Q: The target is a DUF2188 domain-containing protein from Novosphingobium lindaniclasticum: MLQSDFHVVRKGLEWAVSLHGVFLAAFETQRAAINRAIDAAHQVGMKGHKATVVLADDHASPRTHWVFGHHPYPPTA

The starting antibody Fv, numbered sequentially along each chain, is: VH: QVQLVQSGAEVKKPGESLKISCKGSGYNMTLYSLGWVRQKPGKGLEWVGIISAYNGFTRYSPSFQGLVTFSADKSSSTAYLQWSSLQASDTAIYYCARLQLGLVGFVLDVWGQGTTVTVSS VL: QSVLTQPPSASGTPGQRVTISCSGGSSNFGHLGINWYQQLPATAPKLLIYNDNERPSGVSDRFSGSKSGTSASLAISGLQSVDEADYFCAADGLGIIDILFGGGTKLTVL

Computed backbone of the complex, before any changes:
Amino acid sequence: MLQSDFHVVRKGLEWAVSLHGVFLAAFETQRAAINRAIDAAHQVGMKGHKATVVLADDHASPRTHWVFGHHPYPPTA
Amino acid sequence: QVQLVQSGAEVKKPGESLKISCKGSGYNMTLYSLGWVRQKPGKGLEWVGIISAYNGFTRYSPSFQGLVTFSADKSSSTAYLQWSSLQASDTAIYYCARLQLGLVGFVLDVWGQGTTVTVSS
Amino acid sequence: QSVLTQPPSASGTPGQRVTISCSGGSSNFGHLGINWYQQLPATAPKLLIYNDNERPSGVSDRFSGSKSGTSASLAISGLQSVDEADYFCAADGLGIIDILFGGGTKLTVL
């Protein structure tokens, strides 16, 4: 069973989704990036694999925001 | 319209260096990663590796580690694939392709036209 | 290490349905989705199917994909001579940012 940890990170005035250091998409807001990352993590989880979304704000430690199987989907507003 | 346009065909001798280019247009190259794929004559597709132009992150397939170098120039929206010493076995078509997160997983959604590299004595 | 296995060739006549298989040999096969690429003669590959069974805009609904366990399949219905091409499946490399390609299947339309 594999695990995918999608990171939402700030890049200038935009927010990027990355997986294992590879940047995959960018968004104008953190919420848009989070929602896209949760969608991806949810689909990985629905295929039977572990998946999370991790937030990495500037100057802050990364923290787990959403975990497949433990947090609701779709996410609450 | 997203496009990747690659540099022209190259004919080289073993031991020579080479740098080929892939220019992106119609999108912000710094917000996506770019993959390189090799196809030897009559063979299938082989993953070479990936570069993220924003931060210079690179990851090479184990078969290519130490054999090629990726680079990118953000100001010209151009990525490069480079050899310091070509071998006859490097004869192939080299594609660049944009890596995007589809709904799930990694897709190569836009491909360059390919650069044919011929290495012969 | 995992290898994606495809038959080296397939064939059919116009109007038939043909399938092309892709197997990865483990339960972690394609956890980020299986993609299919079509390569017409002397051209670059193009994305045909992603996320096991999704079609990008502009791809005919004659193409469909499926995945079950350690195997995936591309189906082409209403086969046409323009479908003659090489078809490659692809998957992520066990959660690392690598792409594994199948060996490719050469489809001949008789």
């Amino acid at each position: 069973m594999l695990q995918s940890d999608f990171h939402v990170v700030r890049k200038g005035l935009e927010w990027a989704v990355s997986l294992h250091g590879v940047f995959l998409a960018a968004f104008e807001t953190q919420r848009a990036a989070i929602n896209r990352a949760i969608d991806a993590a949810h689909q990985v989880g629905m295929k039977g694999h572990k998946a999370t979304v991790v937030l990495a704000d500037d100057h802050a430690s990364p923290r787990t925001h959403w975990v497949f199987g433990h947090h609701p989907y779709p996410p609450t507003a | 319209q997203v496009q990747l346009v690659q540099s022209g065909a190259e004919v080289k001798k073993p031991g020579e260096s080479l740098k080929i280019s892939c220019k992106g247009s119609g999108y912000n190259m710094t917000l996506y990663s770019l993959g390189w794929v090799r196809q030897k004559p009559g063979k299938g597709l082989e993953w070479v590796g990936i570069i993220s132009a924003y931060n210079g992150f690179t990851r090479y397939s184990p078969s290519f580690q130490g054999l090629v170098t990726f680079s990118a120039d953000k100001s010209s929206s151009t990525a490069y694939l480079q050899w310091s010493s070509l071998q006859a076995s490097d004869t192939a078509i080299y594609y660049c392709a944009r890596l995007q997160l589809g709904l799930v997983g990694f897709v190569l959604d836009v491909w360059g036209q390919g650069t044919t590299v011929t290495v012969s004595s | 290490q995992s290898v994606l296995t495809q038959p080296p060739s397939a064939s059919g006549t116009p109007g038939q349905r043909v399938t092309i298989s892709c197997s990865g040999g483990s339960s972690n096969f394609g956890h980020l989705g299986i993609n299919w690429y079509q390569q017409l003669p002397a051209t670059a590959p193009k994305l045909l199917i992603y996320n096991d069974n999704e079609r990008p805009s502009g791809v005919s609904d004659r193409f469909s994909g499926s995945k079950s366990g350690t195997s995936a399949s591309l189906a082409i219905s209403g086969l046409q001579s323009v479908d003659e091409a090489d078809y490659f499946c692809a998957a992520d490399g066990l959660g690392i940012i690598d792409i594994l390609f199948g060996g490719g299947t050469k489809l001949t339309v008789l």

A: Every structure and every effect on binding described here is computed, not measured.

Q: In the first trial, does VL His31Lys/Gly95Pro damage the interface with the target?

A: No, it is predicted to benefit binding. In CDR-L1, VL His31 touches target Leu2 and hydrogen-bonds to Ser4, whereas the lysine lies against target Lys47. In CDR-L3, the proline trades glycine's backbone hydrogen bond to target His20 for contact with Leu2. Proline may steady the loop, but neither mutation can be credited separately. This becomes the best design so far.

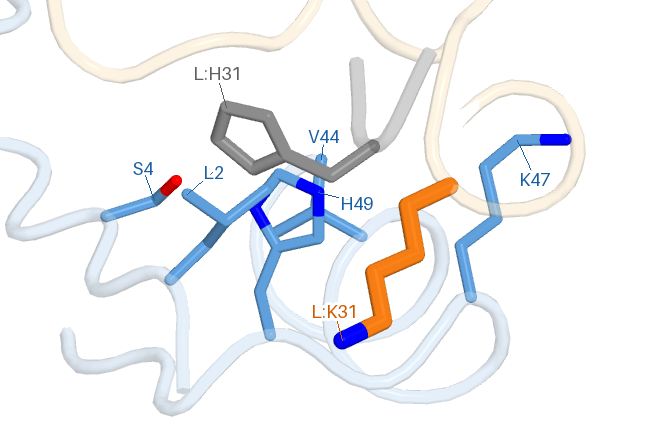
VL His31Lys is shown near target Leu2, Ser4 and Lys47, with the old side chain gray, the new one orange and target residues blue. Dashes in these pictures mark polar contacts in a single prediction; the discussion ignores those that don't recur across predictions.

Q: Does binding survive adding VL Ile97Leu?

A: Yes, intact, by prediction. Both isomers rest against target His20 and Val22, and VH Phe106 gains contact with Val22. This patch seems to accept either aliphatic shape. With no clear gain, the isoleucine stays.

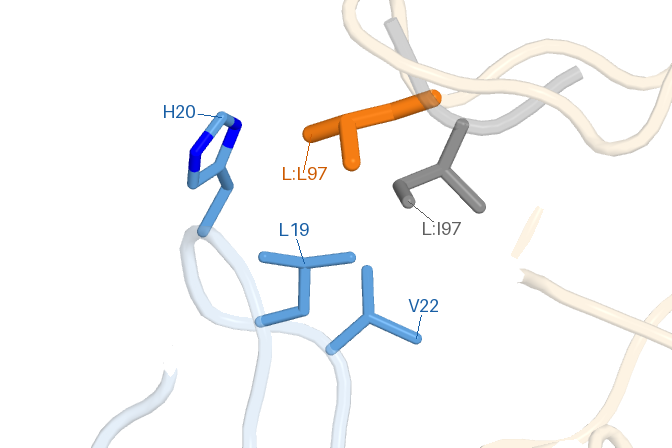
VL Ile97Leu is shown with target Leu19, His20 and Val22.

Q: Will VH Asn28Ser/Gln100Asn/Val104Ser let the best design so far engage the target more strongly?

A: Yes, more strongly in the model. VH Ser28 loses asparagine's hydrogen bond to target Glu14, position 100 still only grazes target Leu24 and Ala25, and VH Ser104 keeps the contact with target Gln43. The gains lie elsewhere: VH Leu31 forms a backbone-to-backbone hydrogen bond with target Ala25, and VL Asp92 a salt bridge with target Lys47. Smaller side chains may let the loops settle better. All three mutations are carried forward.

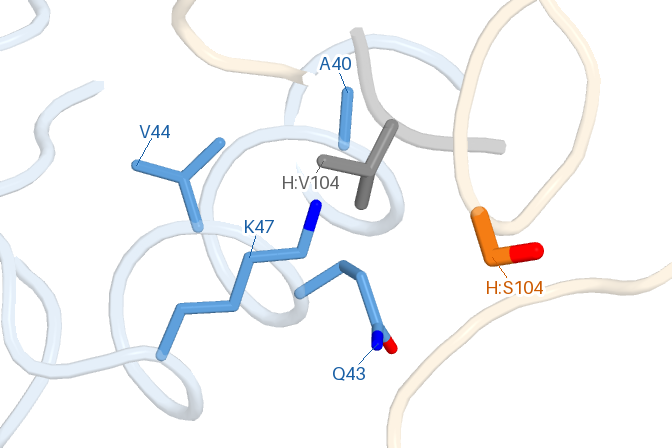
VH Val104Ser is shown with target Ala40, Gln43, Val44 and Lys47.

Q: What happens to affinity when VH Leu31Phe/Tyr54Asn and VL Leu94Gln are introduced?

A: Predicted affinity falls sharply. Beforehand, VH Leu31 nestles against target Lys11, Glu14 and Ala26, VH Tyr54 bonds to Lys11 and lies on Phe23, and VL Leu94 touches Val44. Lost hydrophobic contact may contribute, but the variant cannot be placed reliably on the target, so its contacts are unknown. It is dropped.

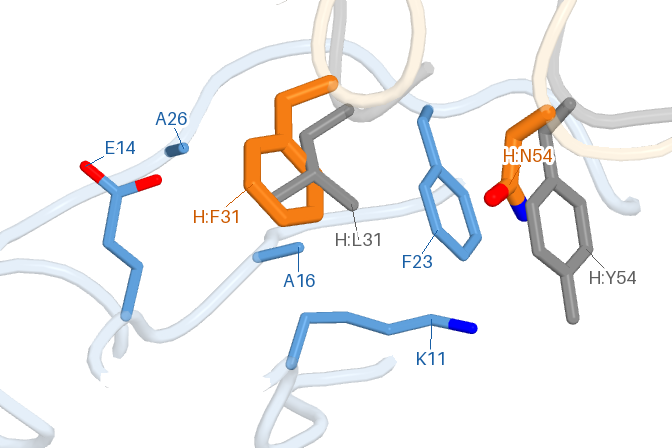
VH Leu31Phe and Tyr54Asn are shown with target Lys11, Glu14, Phe23 and Ala26.

Q: Up, down or flat: how does VH Ser33Ile with VL Asp92Pro/Ile97Tyr affect binding?

A: Down, according to the prediction. VH Ile33 touches target Val22 and Leu24 but loses serine's hydrogen bonds to the Phe23 backbone. VL Pro92 cannot keep the salt bridge to target Lys47, and VL Tyr97 exchanges contact with target Val22 for a hydrogen bond to His20. The new contacts apparently fail to repay the lost ones, and none of these mutations is kept.

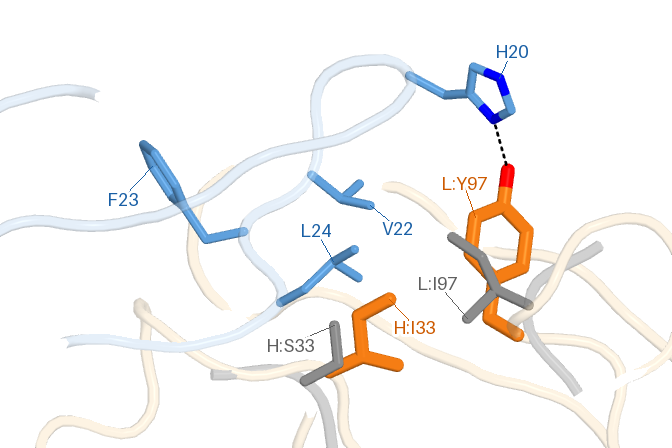
VH Ser33Ile and VL Ile97Tyr are shown with target His20, Val22, Phe23 and Leu24.

Q: Does VH Leu103Glu harm the interface?

A: No, binding likely benefits. That is surprising, because this CDR-H3 leucine touches target Asp39, and glutamate puts a like charge beside it. Elsewhere, VH Ser28 gains a hydrogen bond to target Glu14 and VL Lys31 reaches target Met46, while VH Tyr54 loses its bond to target Lys11 and VL Leu94 leaves target Val44. The contacts do not clearly explain the gain, but the glutamate joins the best design so far.

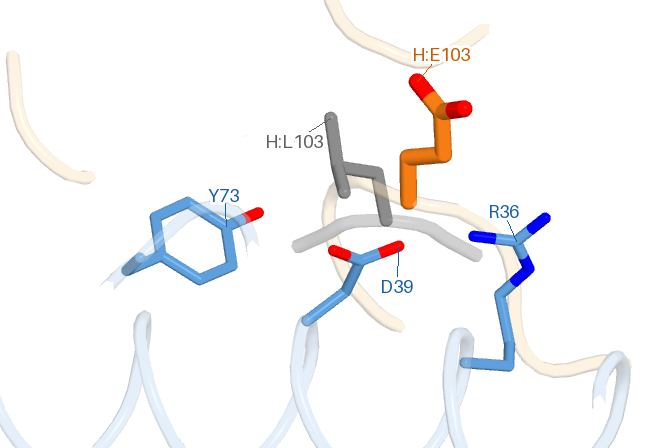
VH Leu103Glu is shown with target Arg36, Asp39 and Tyr73.

Q: Does binding come through VH Leu31Phe/Tyr54Arg/Leu101Met intact?

A: No, it is predicted to weaken greatly, and no trustworthy bound arrangement emerges. The mutations replace VH Leu31 and Tyr54, both against target Phe23, and VH Leu101, which sits among target Val17, Leu24, Arg36 and Ala40. Disturbing all three heavy-chain loops together may be too much, though no single cause is isolated. The variant is set aside.

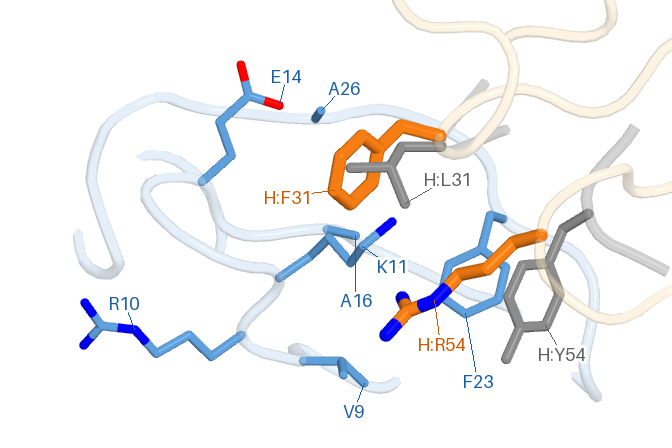
VH Leu31Phe and Tyr54Arg are shown with target Lys11, Glu14, Phe23 and Ala26.

Q: Will VL Ile96Arg make the binder engage more strongly?

A: Yes, more strongly, as modelled. Neither residue makes a lasting contact with the target, so the contacts offer no explanation. Arginine might suit a solvent-facing spot in CDR-L3 better than isoleucine, but that is conjecture. It is carried forward.

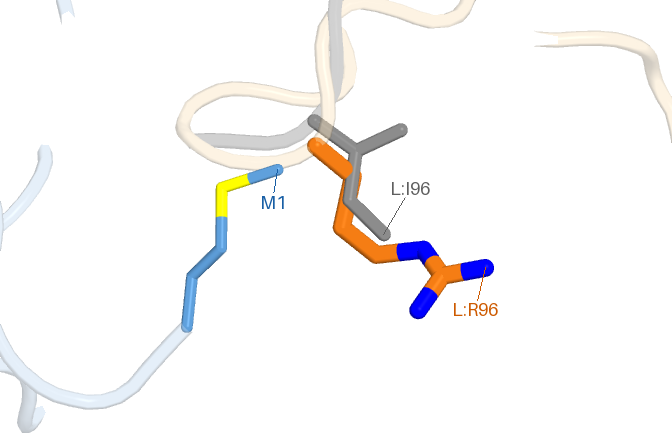
VL Ile96Arg is shown with target Met1.

Q: What happens to affinity with VH Ser28Gly/Leu31Ile/Gly102Glu?

A: Computed affinity falls steeply. VH Gly28 gives up the hydrogen bond to target Glu14. VH Ile31 keeps target Lys11, Glu14 and Ala26 but loses Ala16, Phe23 and the backbone bond to Ala25. VH Glu102, like the glycine, only brushes target Arg36. Isoleucine's branch near the backbone may fit this strand poorly, although the other mutations could share the blame. The best design so far stands.

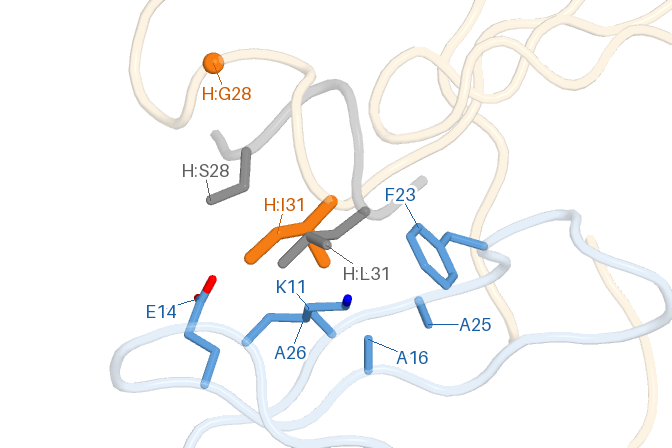
VH Leu31Ile and Ser28Gly are shown with target Lys11, Glu14, Ala16, Phe23, Ala25 and Ala26.

Q: Up, down or flat for VL Pro95Leu?

A: Far down, in the prediction. By now the proline lies against target Met1, Val44 and His49, whereas leucine touches Leu2 instead. The binder shifts, and even distant VH Leu31 loses target Phe23 and its backbone bond to Ala25. This lone mutation suggests that the rigid ring helps position the whole Fv. Proline stays.

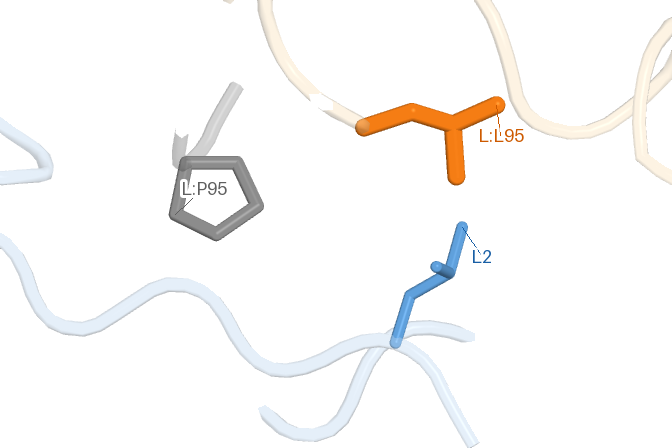
VL Pro95Leu is shown with target Leu2, the old binder laid onto the new pose.

Q: Does VH Thr30Ala damage the interface?

A: No, binding likely holds. Threonine and alanine both make only glancing contact with target Phe23, so this CDR-H1 side chain probably contributes little. The mutation is not adopted.

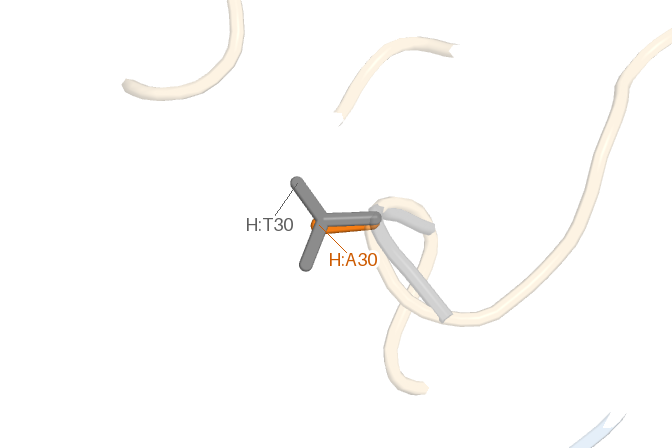
VH Thr30Ala is shown, with no target residue close enough to be drawn.

Q: Does binding survive VH Leu31Phe/Gly102Leu with VL Leu32Tyr intact?

A: No, it weakens in the model. VH Phe31 touches target Lys11, Phe23 and Ala26 but loses Glu14, Ala16 and the backbone bond to Ala25. VH Leu102 still only skims target Arg36, while VL Tyr32 makes fuller contact with target Lys47. Every variant replacing VH Leu31 has fared worse, which suggests a preference for leucine's shape, though it is never changed alone. These mutations are discarded.

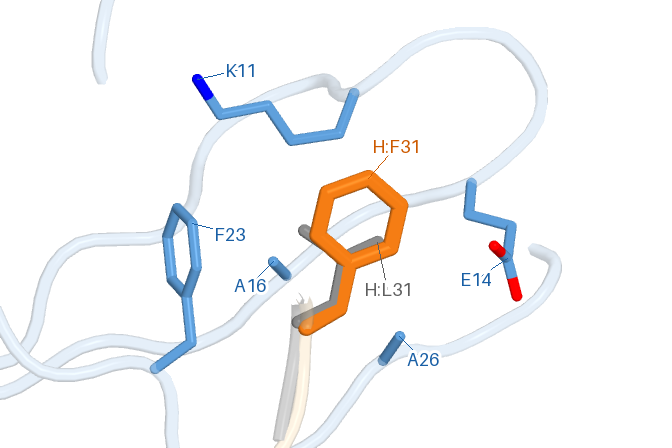
VH Leu31Phe is shown with target Lys11, Glu14, Ala16, Phe23 and Ala26.

Q: Will VH Glu103Gly with VL Pro95Gly strengthen engagement?

A: No, it is expected to be much weaker. VH Gly103 removes the like charge beside target Asp39 but scarcely reaches Arg36, Ala40 and Gln43. VL Gly95 gives up target Met1, Val44 and His49 for a faint touch on His20, and VH Leu31 again loses its bond to target Ala25. The resemblance to VL Pro95Leu points to the missing proline, without clearing the other mutation. Neither is kept.

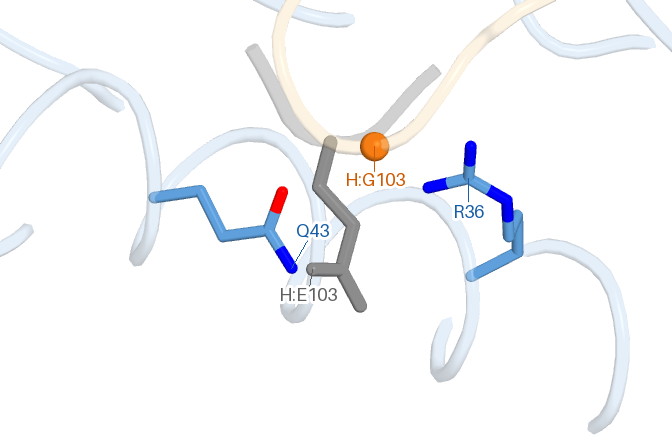
VH Glu103Gly is shown with target Arg36 and Gln43, the old binder laid onto the new pose.

Q: What does VH Ser33Asn do to affinity?

A: Predicted affinity holds steady. Serine hydrogen-bonds to the backbone of target Phe23, and asparagine bonds to that of both Phe23 and Leu24. The binder shifts, with VH Leu31 gaining a backbone bond to target Ala26 but losing Lys11 and Phe23. Gains and losses seem to cancel, so the best design so far is unchanged.

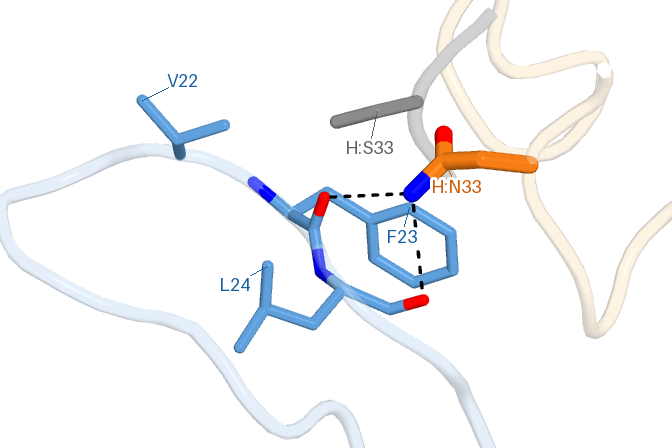
VH Ser33Asn is shown with target Val22, Phe23 and Leu24.

Q: Up, down or flat for VH Ser33Ala/Val107Ala with VL Gly33Ser?

A: Up, by prediction. VH Ala33 lacks serine's hydroxyl but keeps the backbone-to-backbone bond with target Phe23. VH position 107 and VL position 33 have no stable target contact before or after. CDR-H3 gains backbone bonds, from VH Leu101 to target Leu24 and VH Gly105 to target Arg36, and VH Glu103 no longer crowds target Asp39's charge. The loop may seat better, though which mutation is responsible is unclear. All three are carried forward.

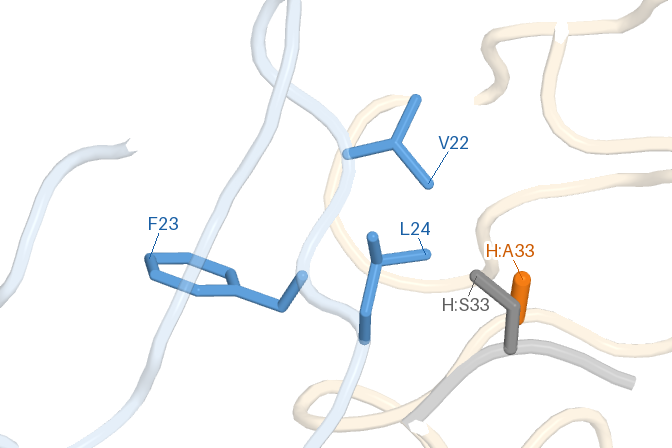
VH Ser33Ala is shown with target Val22, Phe23 and Leu24.

Q: Does VH Tyr54Thr/Phe57Leu with VL Pro95Gly damage the interface?

A: Yes, binding likely suffers badly. In CDR-H2, VH Thr54 still touches target Phe23 but loses the hydrogen bond to Lys11, while VH Leu57 keeps target Val22. VL Gly95 abandons target Val44 and His49, and the salt bridge from VL Asp92 to target Lys47 disappears. Losing proline is again a plausible cause, perhaps compounded by losing the aromatic rings. The variant is rejected.

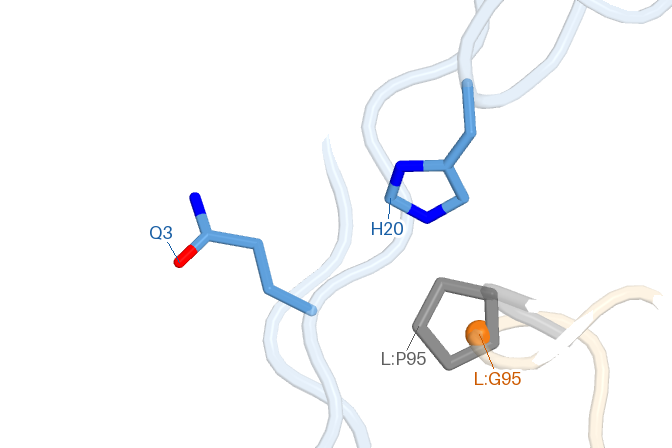
VL Pro95Gly is shown with target Gln3 and His20, the old binder laid onto the new pose.

Q: Which design is best overall?

A: The one carrying VH Asn28Ser/Ser33Ala/Gln100Asn/Leu103Glu/Val104Ser/Val107Ala and VL His31Lys/Gly33Ser/Gly95Pro/Ile96Arg. It is predicted to bind far better than the start, with a confidently modelled interface.

Its sequence is: VH: QVQLVQSGAEVKKPGESLKISCKGSGYSMTLYALGWVRQKPGKGLEWVGIISAYNGFTRYSPSFQGLVTFSADKSSSTAYLQWSSLQASDTAIYYCARLNLGESGFALDVWGQGTTVTVSS VL: QSVLTQPPSASGTPGQRVTISCSGGSSNFGKLSINWYQQLPATAPKLLIYNDNERPSGVSDRFSGSKSGTSASLAISGLQSVDEADYFCAADGLPRIDILFGGGTKLTVL

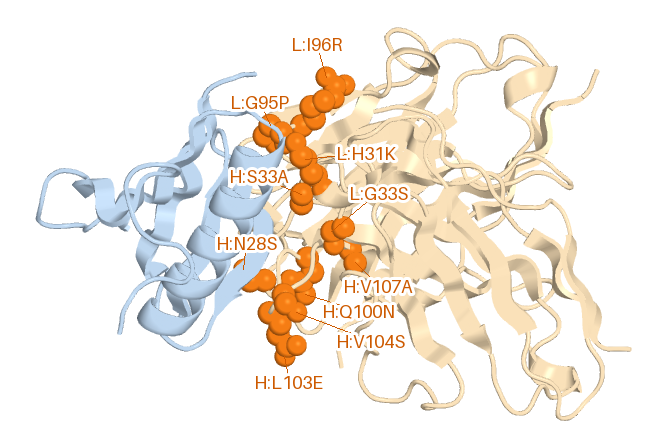
The final complex is shown with the target pale blue, the binder pale orange and side chains that differ from the start as orange spheres.

Q: What does this target want from a binder?

A: The predictions favor backbone pairing along the target strand from Phe23 to Ala25, supplied by VH Ala33, Leu101 and Leu31. Around it they favor hydrophobic side chains: VH Leu31 against target Lys11 and Ala26, VH Leu101 among target Val17, Leu24, Arg36 and Ala40, and VH Tyr54, Phe57 and Phe106 on target Phe23, Val22 and Leu24, respectively. VH position 33 does well with a small residue and tolerates asparagine.

On the light chain, they favor proline at 95 against target Val44 and His49, aspartate at 92 facing target Lys47, lysine at 31 beside target Met46 and Lys47, and isoleucine or leucine at 97 near target Val22. VH Glu103 and VL Arg96 each help, for unclear reasons.

The clearest thing to avoid is replacing VL Pro95. Changing VH Leu31 or Tyr54, or losing the salt bridge to target Lys47, also looks unfavorable, though that evidence comes only from combined mutations.